User: The target is the DNA repair protein Rad50 from Arcobacteraceae, possibly a single domain of it.

Target sequence: MITIQMKLKDIIEKIMIPESKTFLNELDEMINNNTSTDDDLEAKKDMEYFLEELQTILKTIDNNQLNDKEAEEIYEKINFMLEMHHNEHLDNEI

Starting antibody Fv: VH: EVQLVQSGPEVKKPGASIKVSCRASGYISALDVITWVRQAPGQGLEWMGWINPGSGETNSAQKFQGRVTMTTDTSTSTAYMEVRSLRSDDTAVYYCARTYRLPYLESSFDYWGQGTLVTVSS VL: DIVMTQSPLSLPVTLGQPASISCRSSRGLQTPWGLNLLNWFQQRPGQSPRRLIHNAYIRDSGVPDRFSGSGSRTDFTLKISRVEAEDVGVYYCMQSFHRTRTFGQGTKVEIK

Co-folded model of the target and the binder:
């Protein structure tokens, strides 16, 4: 039986963290090439905070300190974020 | 159900300290922090900072750094917020609230204490 | 710190009519994921604050559906589709984009 904590850990490790790191790499390239904007520098800082929070969730799961209701709430918010992210990409690509 | 019960109103002189307590009952998540917000009479809300009851980690607004100490006592499920060197413009209702420390992943619930009036007068 | 500016600061309303409150931030509140980290609070007379909306659009549990949030990046709006007597109070926006949160000045909603 797959627990909600296992689902949450999986989506964080396989989707959220890799996609966040890819975005950070793109921002780092723009900064290193002196093509970054002030918004890009702030986005890097914000994404670094977000990665830190994702790691905190993983640590809390690993320490058995995240109950089912908490995990369900976080999982729902992550799915909402992914839906918002997907919709914005569709608007830009179409 | 989570309840936050704060200590009663107090009157202090300038230069004194005040320590407001906030006792939590019900379930407290490992991701919860106790947030402190104040409101001067007739004024808006002002965020002061938070404390993680599990780790003791704190974060506070720059305005309050150096004058505000936040602590917890896990044996009584009570958070404390102390303001030192009180001034008359520290007169306010001080609220505690339970929030997640994960601001990008906010929960759908938010619990507040009843508020503690602190009056600073000569 | 991020400055949050609300307008209007005072909003007299007629029962049953719509109401709209604006909030502007001094910087963008949108994450790379497209989330806008903006919250709306209600404080009824003599009561503690209550969060109505988080992530700009999501109603908290128990909040009536006549409350809705919209906007993006720096410009946000709280709407009440049909004002009821219980909606009297002060409404605040708050950014949770930066770890040091900041509130708007508040908008006082009163019945005409």
């Amino acid at each position: 039986m797959i627990t909600i904590q296992m689902k949450l850990k999986d989506i964080i490790e396989k989707i959220m963290i890799p996609e966040s790191k890819t975005f950070l790499n793109e921002l780092d390239e723009m900064i290193n090439n002196n093509t970054s904007t002030d918004d890009d520098l702030e986005a890097k800082k914000d994404m670094e905070y977000f990665l830190e929070e994702l790691q905190t969730i993983l640590k809390t799961i690993d320490n058995n300190q995240l109950n089912d209701k908490e995990a369900e709430e976080i999982y729902e918010k992550i799915n909402f974020m992914l839906e918002m992210h997907h919709n914005e990409h569709l608007d830009n690509e179409i | 159900e989570v309840q936050l019960v704060q200590s009663g109103p107090e009157v202090k002189k300038p230069g004194a300290s005040i320590k407001v307590s906030c006792r939590a009952s019900g379930y407290i998540s490992a991701l919860d922090v106790i947030t402190w917000v104040r409101q001067a009479p007739g004024q808006g809300l002002e965020w002061m900072g938070w404390i993680n009851p599990g780790s003791g980690e704190t974060n506070s607004a720059q305005k309050f750094q150096g004058r505000v100490t936040m602590t917890t006592d896990t044996s009584t499920s009570t958070a404390y917020m102390e303001v030192r060197s009180l001034r008359s413009d520290d007169t306010a209702v001080y609220y505690c609230a339970r929030t997640y420390r994960l601001p990008y992943l906010e929960s759908s619930f938010d619990y507040w204490g009843q508020g503690t009036l602190v009056t600073v007068s000569s | 710190d991020i400055v949050m500016t609300q307008s209007p600061l005072s909003l007299p309303v007629t029962l049953g009519q719509p109401a709209s409150i604006s909030c502007r931030s001094s910087r963008g509140l949108q994450t790379p994921w497209g989330l806008n980290l903006l919250n709306w609070f209600q404080q009824r007379p003599g009561q503690s604050p209550r969060r109505l909306i988080h992530n700009a659009y999501i109603r908290d549990s128990g909040v009536p559906d006549r409350f809705s949030g919209s906007g993006s990046r720096t410009d946000f709006t709280l709407k009440i589709s049909r004002v009821e007597a219980e909606d009297v109070g002060v409404y605040y926006c708050m950014q949770s984009f930066h770890r040091t949160r900041t509130f708007g000045q508040g908008t006082k909603v009163e019945i005409k």

Expert: All structures and binding effects here are computed predictions, best read as plausible guesses rather than measurements.

User: Numbering sequentially along each chain, light chain (LC) W33 rests against target M16, E19, M47, F50, M81, L82 and H85. Describe the change in predicted affinity from W to I at position 33.

Expert: Predicted affinity falls, so the starting design stays. The mutant cannot be placed reliably on the target, leaving its contacts unknown. Isoleucine is probably too small to cover this largely hydrophobic patch.

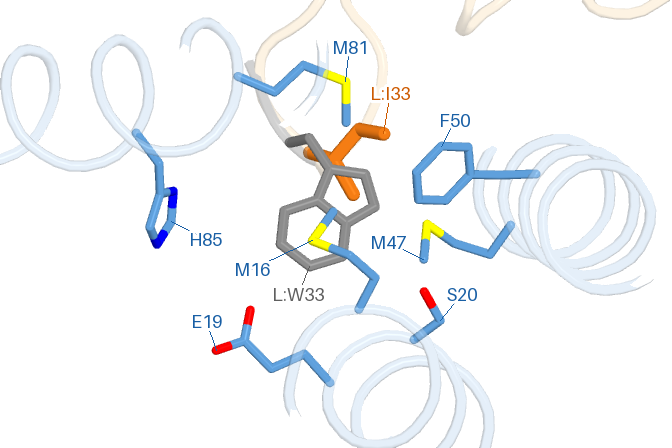
LC W to I at position 33 near target M16, F50 and M81, with the old side chain gray, the new one orange and target residues blue. The close-ups each come from a single predicted structure, whose polar contacts are dashed; the description keeps to bonds found in a majority of the models.

User: LC Y57 grazes target M84. Is the mutant with Y to V at position 57 a stronger binder?

Expert: No, it is predicted to bind about as well, and is not kept. Valine makes no lasting target contact, and the tyrosine apparently contributes little in this design.

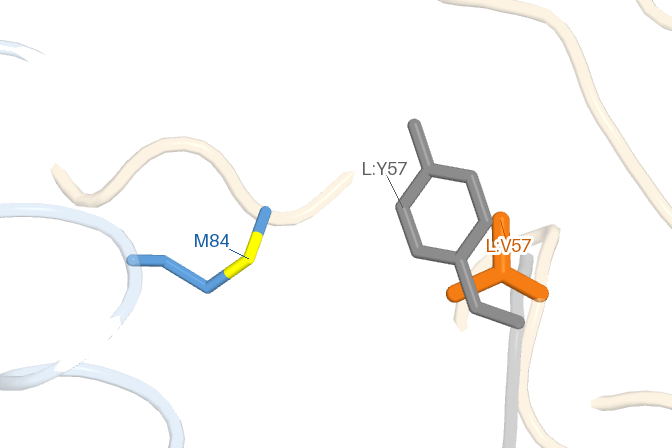
LC Y to V at position 57, beside target M84.

User: Heavy chain (HC) L105, in CDR-H3, lies against target K77. Does L to F at position 105 give tighter binding?

Expert: Yes, modelled binding is tighter, making this the best design so far. Phenylalanine nestles among target F50, E53, L54, I57, I74, I78 and M81. Its larger ring probably fills a hydrophobic pocket between helices better than leucine does.

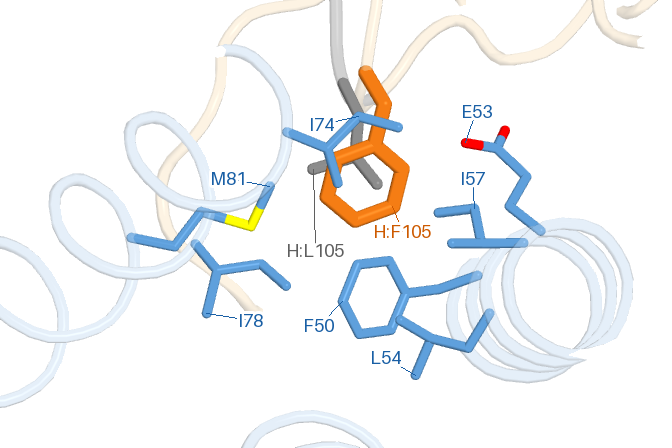
HC L to F at position 105, among target F50, L54, I57, I74 and I78.

User: LC T31 touches target D46, while LC H98 has no stable partner. In the model, do T to A at position 31 and H to Y at position 98 tighten or loosen the complex?

Expert: They tighten the modelled complex, and both carry forward. Alanine gives up target D46, while the tyrosine and HC Y104 both gain contact with target Y49. Aromatic packing may explain the improvement, though neither mutation is tested alone.

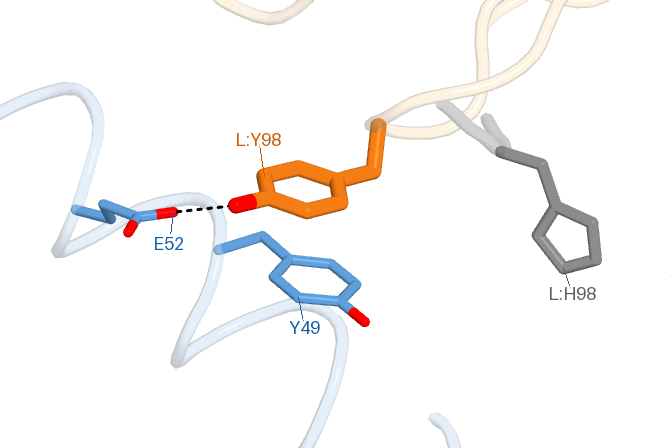
LC H to Y at position 98 near target Y49 and E52, with the old binder overlaid on the new pose.

User: LC W33, in CDR-L1, now contacts target M16, E19, F50, M81, L82 and H85. What's W to N at position 33 likely to do to binding?

Expert: Likely diminish it, so tryptophan stays. Asparagine reaches only target F50 and M81. A small polar amide seems a poor substitute for a broad ring on this surface.

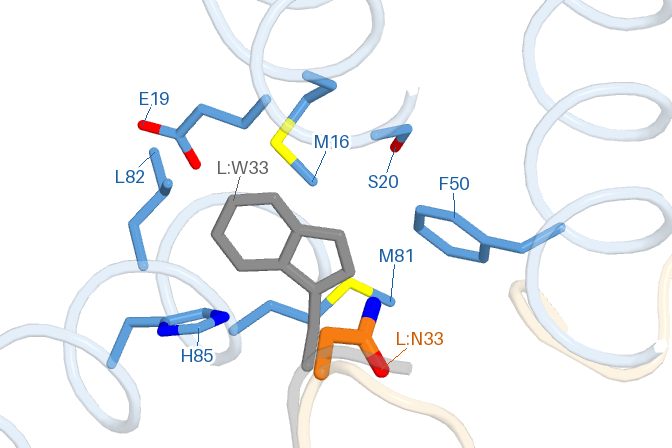
LC W to N at position 33, with target M16, F50, M81, L82 and H85.

User: HC P103 only brushes target E53. How's binding affected by P to K at position 103?

Expert: Positively, in the prediction, and the mutation is kept. Lysine lies against target Y49, and its backbone hydrogen-bonds to target E53. Proline lacks a backbone NH, so the benefit may owe more to the backbone than to the charge. Hydrogen bonds also appear from HC S108 to target K77 and from LC W33 to target S20.

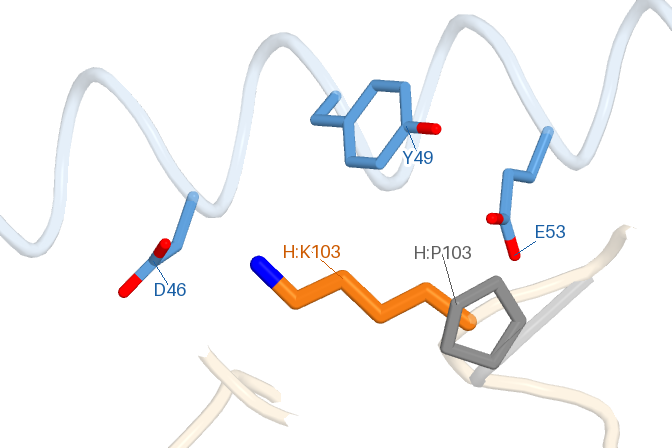
HC P to K at position 103, near target D46, Y49 and E53.

User: In CDR-H1, HC A30 touches target Q65 and HC L31 touches target L66. Describe the change in predicted affinity from A to H at position 30 with L to V at position 31.

Expert: Predicted affinity falls sharply, and both are dropped. Histidine adds a hydrogen bond to target Q65, but the shorter valine loses hold of the target. Lost hydrophobic packing or the bulk of histidine could be responsible.

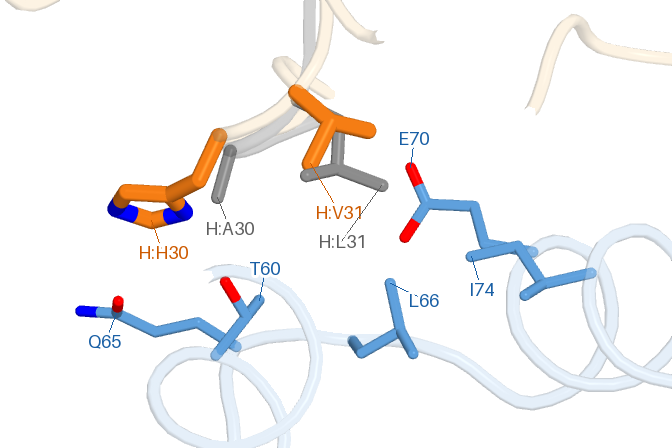
HC A to H at position 30 and L to V at position 31, with target T60, Q65 and L66.

User: LC G34 makes glancing contact with target M84. Is the mutant with G to K at position 34 a stronger binder?

Expert: No, it is predicted to be much weaker, so glycine stays. Lysine forms a salt bridge with target E88, but HC S108 loses target K77 and LC I58 loses target F80. Glycine may permit a loop shape beside LC W33 that lysine strains.

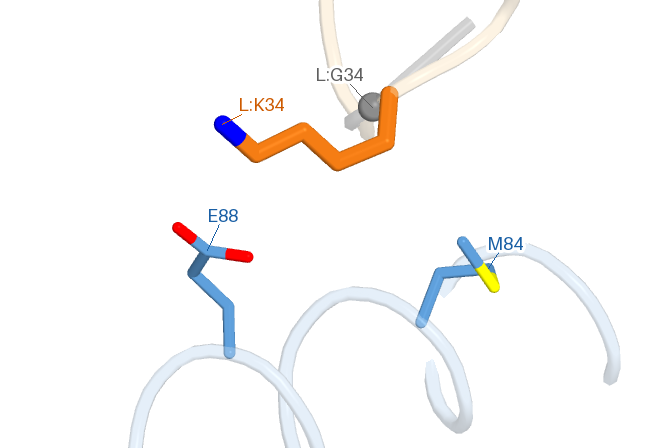
LC G to K at position 34, near target M84 and E88.

User: HC S29 hydrogen-bonds to target E70. HC Y104 sits against target Y49, F50 and E53, hydrogen-bonding to the backbone of target D46 and, through its own backbone, to E53. Do S to R at position 29 and Y to K at position 104 give tighter binding than the best design so far?

Expert: No, computed binding is weaker, and neither is kept. Arginine forms a salt bridge with target E73, and lysine forms one with target D46. However, lysine misses target Y49, and HC Y27 loses contacts with target N67 and E70. The new charge pairs apparently cannot repay those losses.

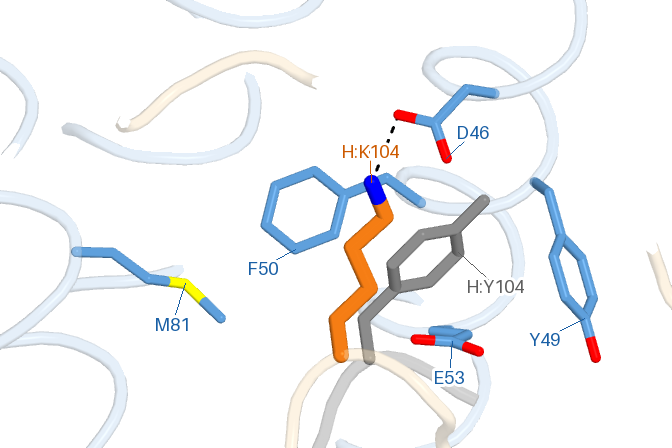
HC Y to K at position 104, with target D46, Y49, F50, E53 and M81.

User: HC Y104 lies against target Y49, F50 and E53, and HC F105 fills the pocket between helices. In the model, do Y to K at position 104 and F to L at position 105 tighten or loosen the complex?

Expert: They loosen the modelled complex greatly, so both rings stay. Lysine again pairs with target D46, while leucine touches target F50, K77 and I78 but misses L54, I57 and I74. Removing both rings probably leaves the core of the interface underfilled.

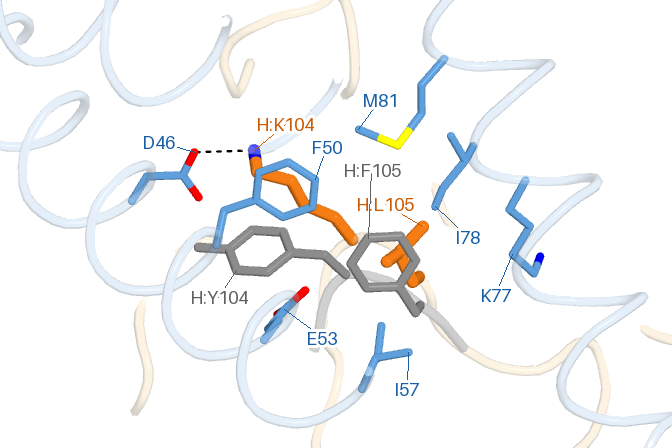
HC Y to K at position 104 and F to L at position 105, with target D46, F50, I57, K77 and I78.

User: HC L102 contacts target E53 and I57. What's L to Y at position 102 likely to do to binding?

Expert: It is expected to diminish it greatly, so leucine stays. Tyrosine keeps both partners and adds target T56, so the contacts don't explain the drop.

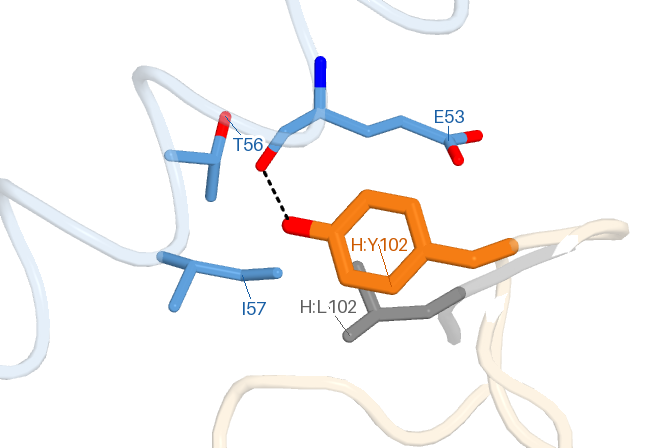
HC L to Y at position 102, beside target E53, T56 and I57.

User: HC S29 still bonds to target E70, and HC Y104 still engages target D46, Y49, F50 and E53. How's binding affected by S to T at position 29 with Y to K at position 104?

Expert: Very negatively, by prediction, and the pair is discarded. Threonine keeps the bond to target E70, but HC Y27 again loses contacts. Lysine again forms its salt bridge and loses target Y49. All three mutants carrying this lysine fare worse, which suggests the ring matters, although none isolates it.

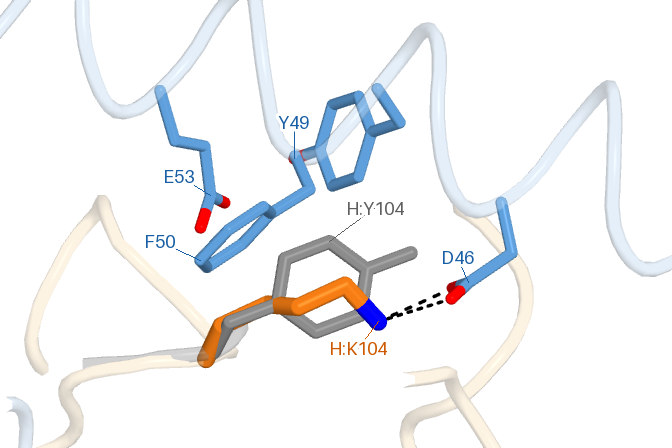
HC Y to K at position 104, near target D46, Y49, F50 and E53.

User: HC Y27 touches target N67 and E70 and hydrogen-bonds to the latter. Describe the change in predicted affinity from Y to R at position 27.

Expert: Predicted affinity holds about steady, and tyrosine stays. Arginine only skims target N67, so the tyrosine's contacts may be worth little, or a positive charge near this acidic surface may offset their loss.

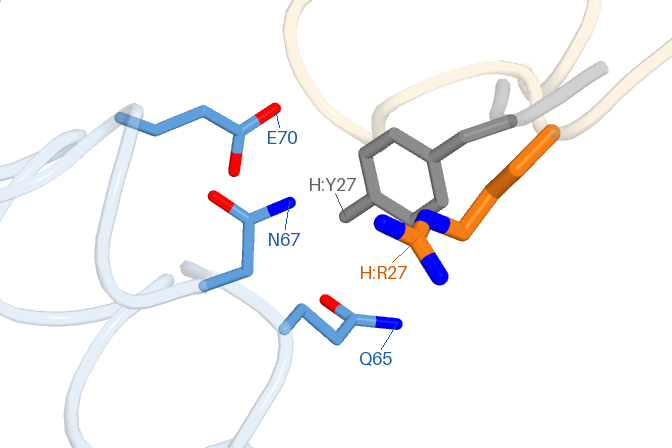
HC Y to R at position 27, with target Q65, N67 and E70.

User: HC S108 hydrogen-bonds to target K77, and HC F109 lightly touches target K69 and E73. Is the mutant with S to Q at position 108 and F to R at position 109 a stronger binder?

Expert: Yes, it is predicted to be stronger and becomes the best design so far. Glutamine rests on target E73 instead of bonding to K77, and arginine has no consistent partner. Glutamine's reach or arginine's attraction to an acidic target could help, but their effects cannot be separated.

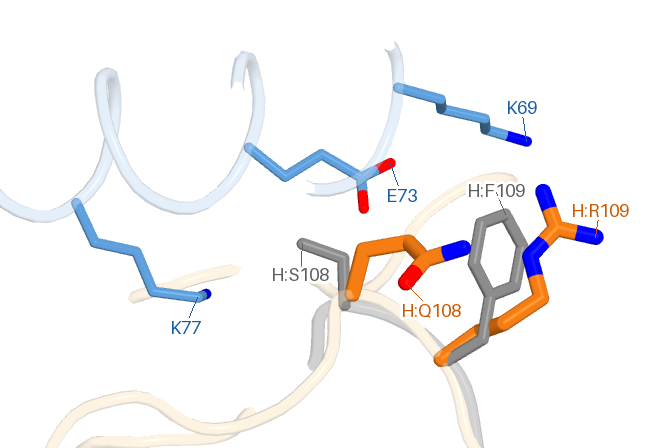
HC S to Q at position 108 and F to R at position 109, near target K69, E73 and K77.

User: HC Y27 now hydrogen-bonds to target N67 and E70, and LC I58 leans on target F80. In the model, do HC Y to Q at position 27 and LC I to P at position 58 tighten or loosen the complex?

Expert: They loosen the modelled complex and are not kept. Neither new residue holds a target contact, and HC E106 loses its backbone hydrogen bond to target K77. Since arginine is tolerated at HC position 27, proline is a plausible cause, though glutamine may contribute too.

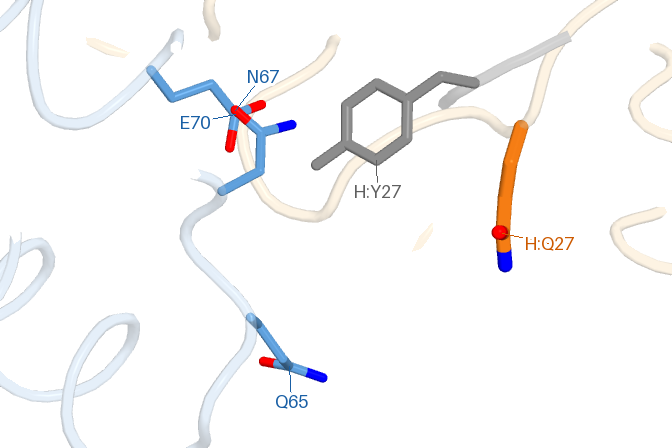
HC Y to Q at position 27, with target Q65, N67 and E70.

User: HC L102 meets target E53 and I57, while HC Y104 engages target D46, Y49, F50 and E53. What are L to K at position 102 and Y to V at position 104 likely to do to binding?

Expert: They are predicted to diminish it substantially, and both are dropped. The binder shifts on the target, with lysine moving to target Y49 and valine against target F50 and M81. HC Y27 and HC S29 both lose target E70. The original pair probably helps seat CDR-H3, and with it the neighboring loop.

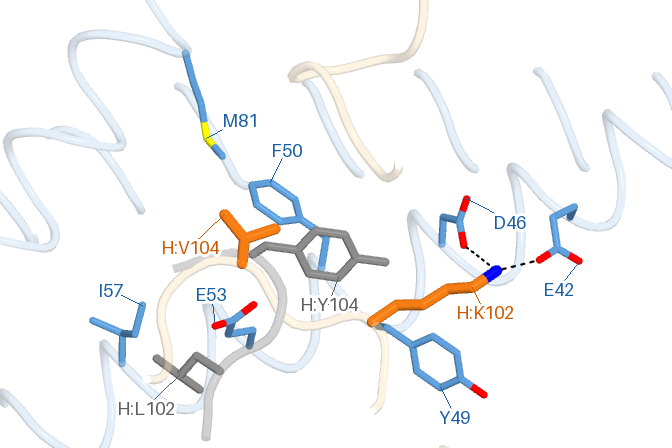
HC L to K at position 102 and Y to V at position 104, among target Y49, F50, E53, I57 and M81.

User: LC W33 covers the patch around target M16, F50 and M81 and bonds to target S20, while LC Y57 now touches target F80. How's binding affected by W to G at position 33 with Y to M at position 57?

Expert: Very negatively, in the model, so neither is kept. Methionine preserves the contact with target F80, but glycine merely grazes target M84 and E88. The vacated patch is the likelier cause, given that both single replacements of this tryptophan also fare worse.

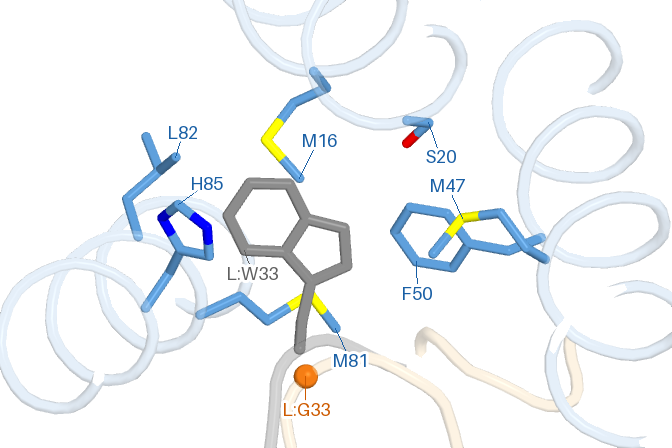
LC W to G at position 33, with target M16, S20, F50, M81 and H85.

User: Which design is best overall?

Expert: It combines HC P to K at position 103, L to F at position 105, S to Q at position 108 and F to R at position 109 with LC T to A at position 31 and H to Y at position 98. It is predicted to bind far better than the start, with a confidently modelled interface.

Final sequence: VH: EVQLVQSGPEVKKPGASIKVSCRASGYISALDVITWVRQAPGQGLEWMGWINPGSGETNSAQKFQGRVTMTTDTSTSTAYMEVRSLRSDDTAVYYCARTYRLKYFESQRDYWGQGTLVTVSS VL: DIVMTQSPLSLPVTLGQPASISCRSSRGLQAPWGLNLLNWFQQRPGQSPRRLIHNAYIRDSGVPDRFSGSGSRTDFTLKISRVEAEDVGVYYCMQSFYRTRTFGQGTKVEIK

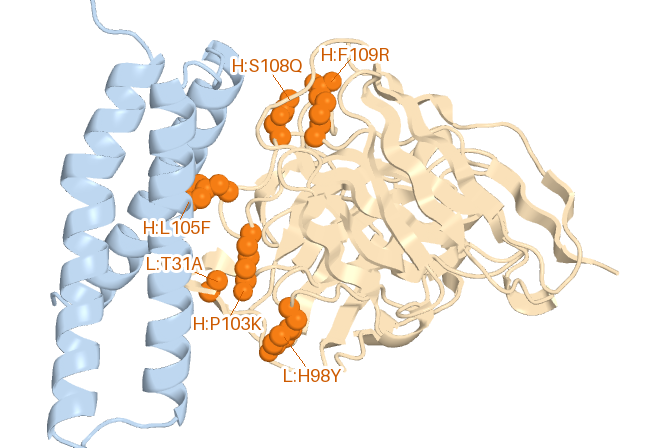
The whole final complex, with the target pale blue, the binder pale orange and side chains that differ from the start as orange spheres.

User: What does this target want from a binder?

Expert: The predictions favor aromatic side chains on the hydrophobic surface around target F50 and M81. The clearest cases are phenylalanine at HC position 105, between the helices, and tryptophan at LC position 33. Tyrosine at HC position 104, against target Y49 and F50, also appears important, though that evidence comes from paired mutations.

Around this core, they favor leucine at HC position 102, glycine at LC position 34 and lysine at HC position 103, whose backbone can bond to target E53. LC A31 with LC Y98, and HC Q108 with HC R109, are supported only as pairs. HC L31 and LC I58 seem worth keeping for their hydrophobic contacts, while HC position 27 tolerates arginine.

The predictions argue against shrinking the aromatic anchors, putting tyrosine at HC position 102, or giving up packing or a loop glycine for a salt bridge. Although the target is acidic, every mutant here that gains a salt bridge is predicted to bind more weakly.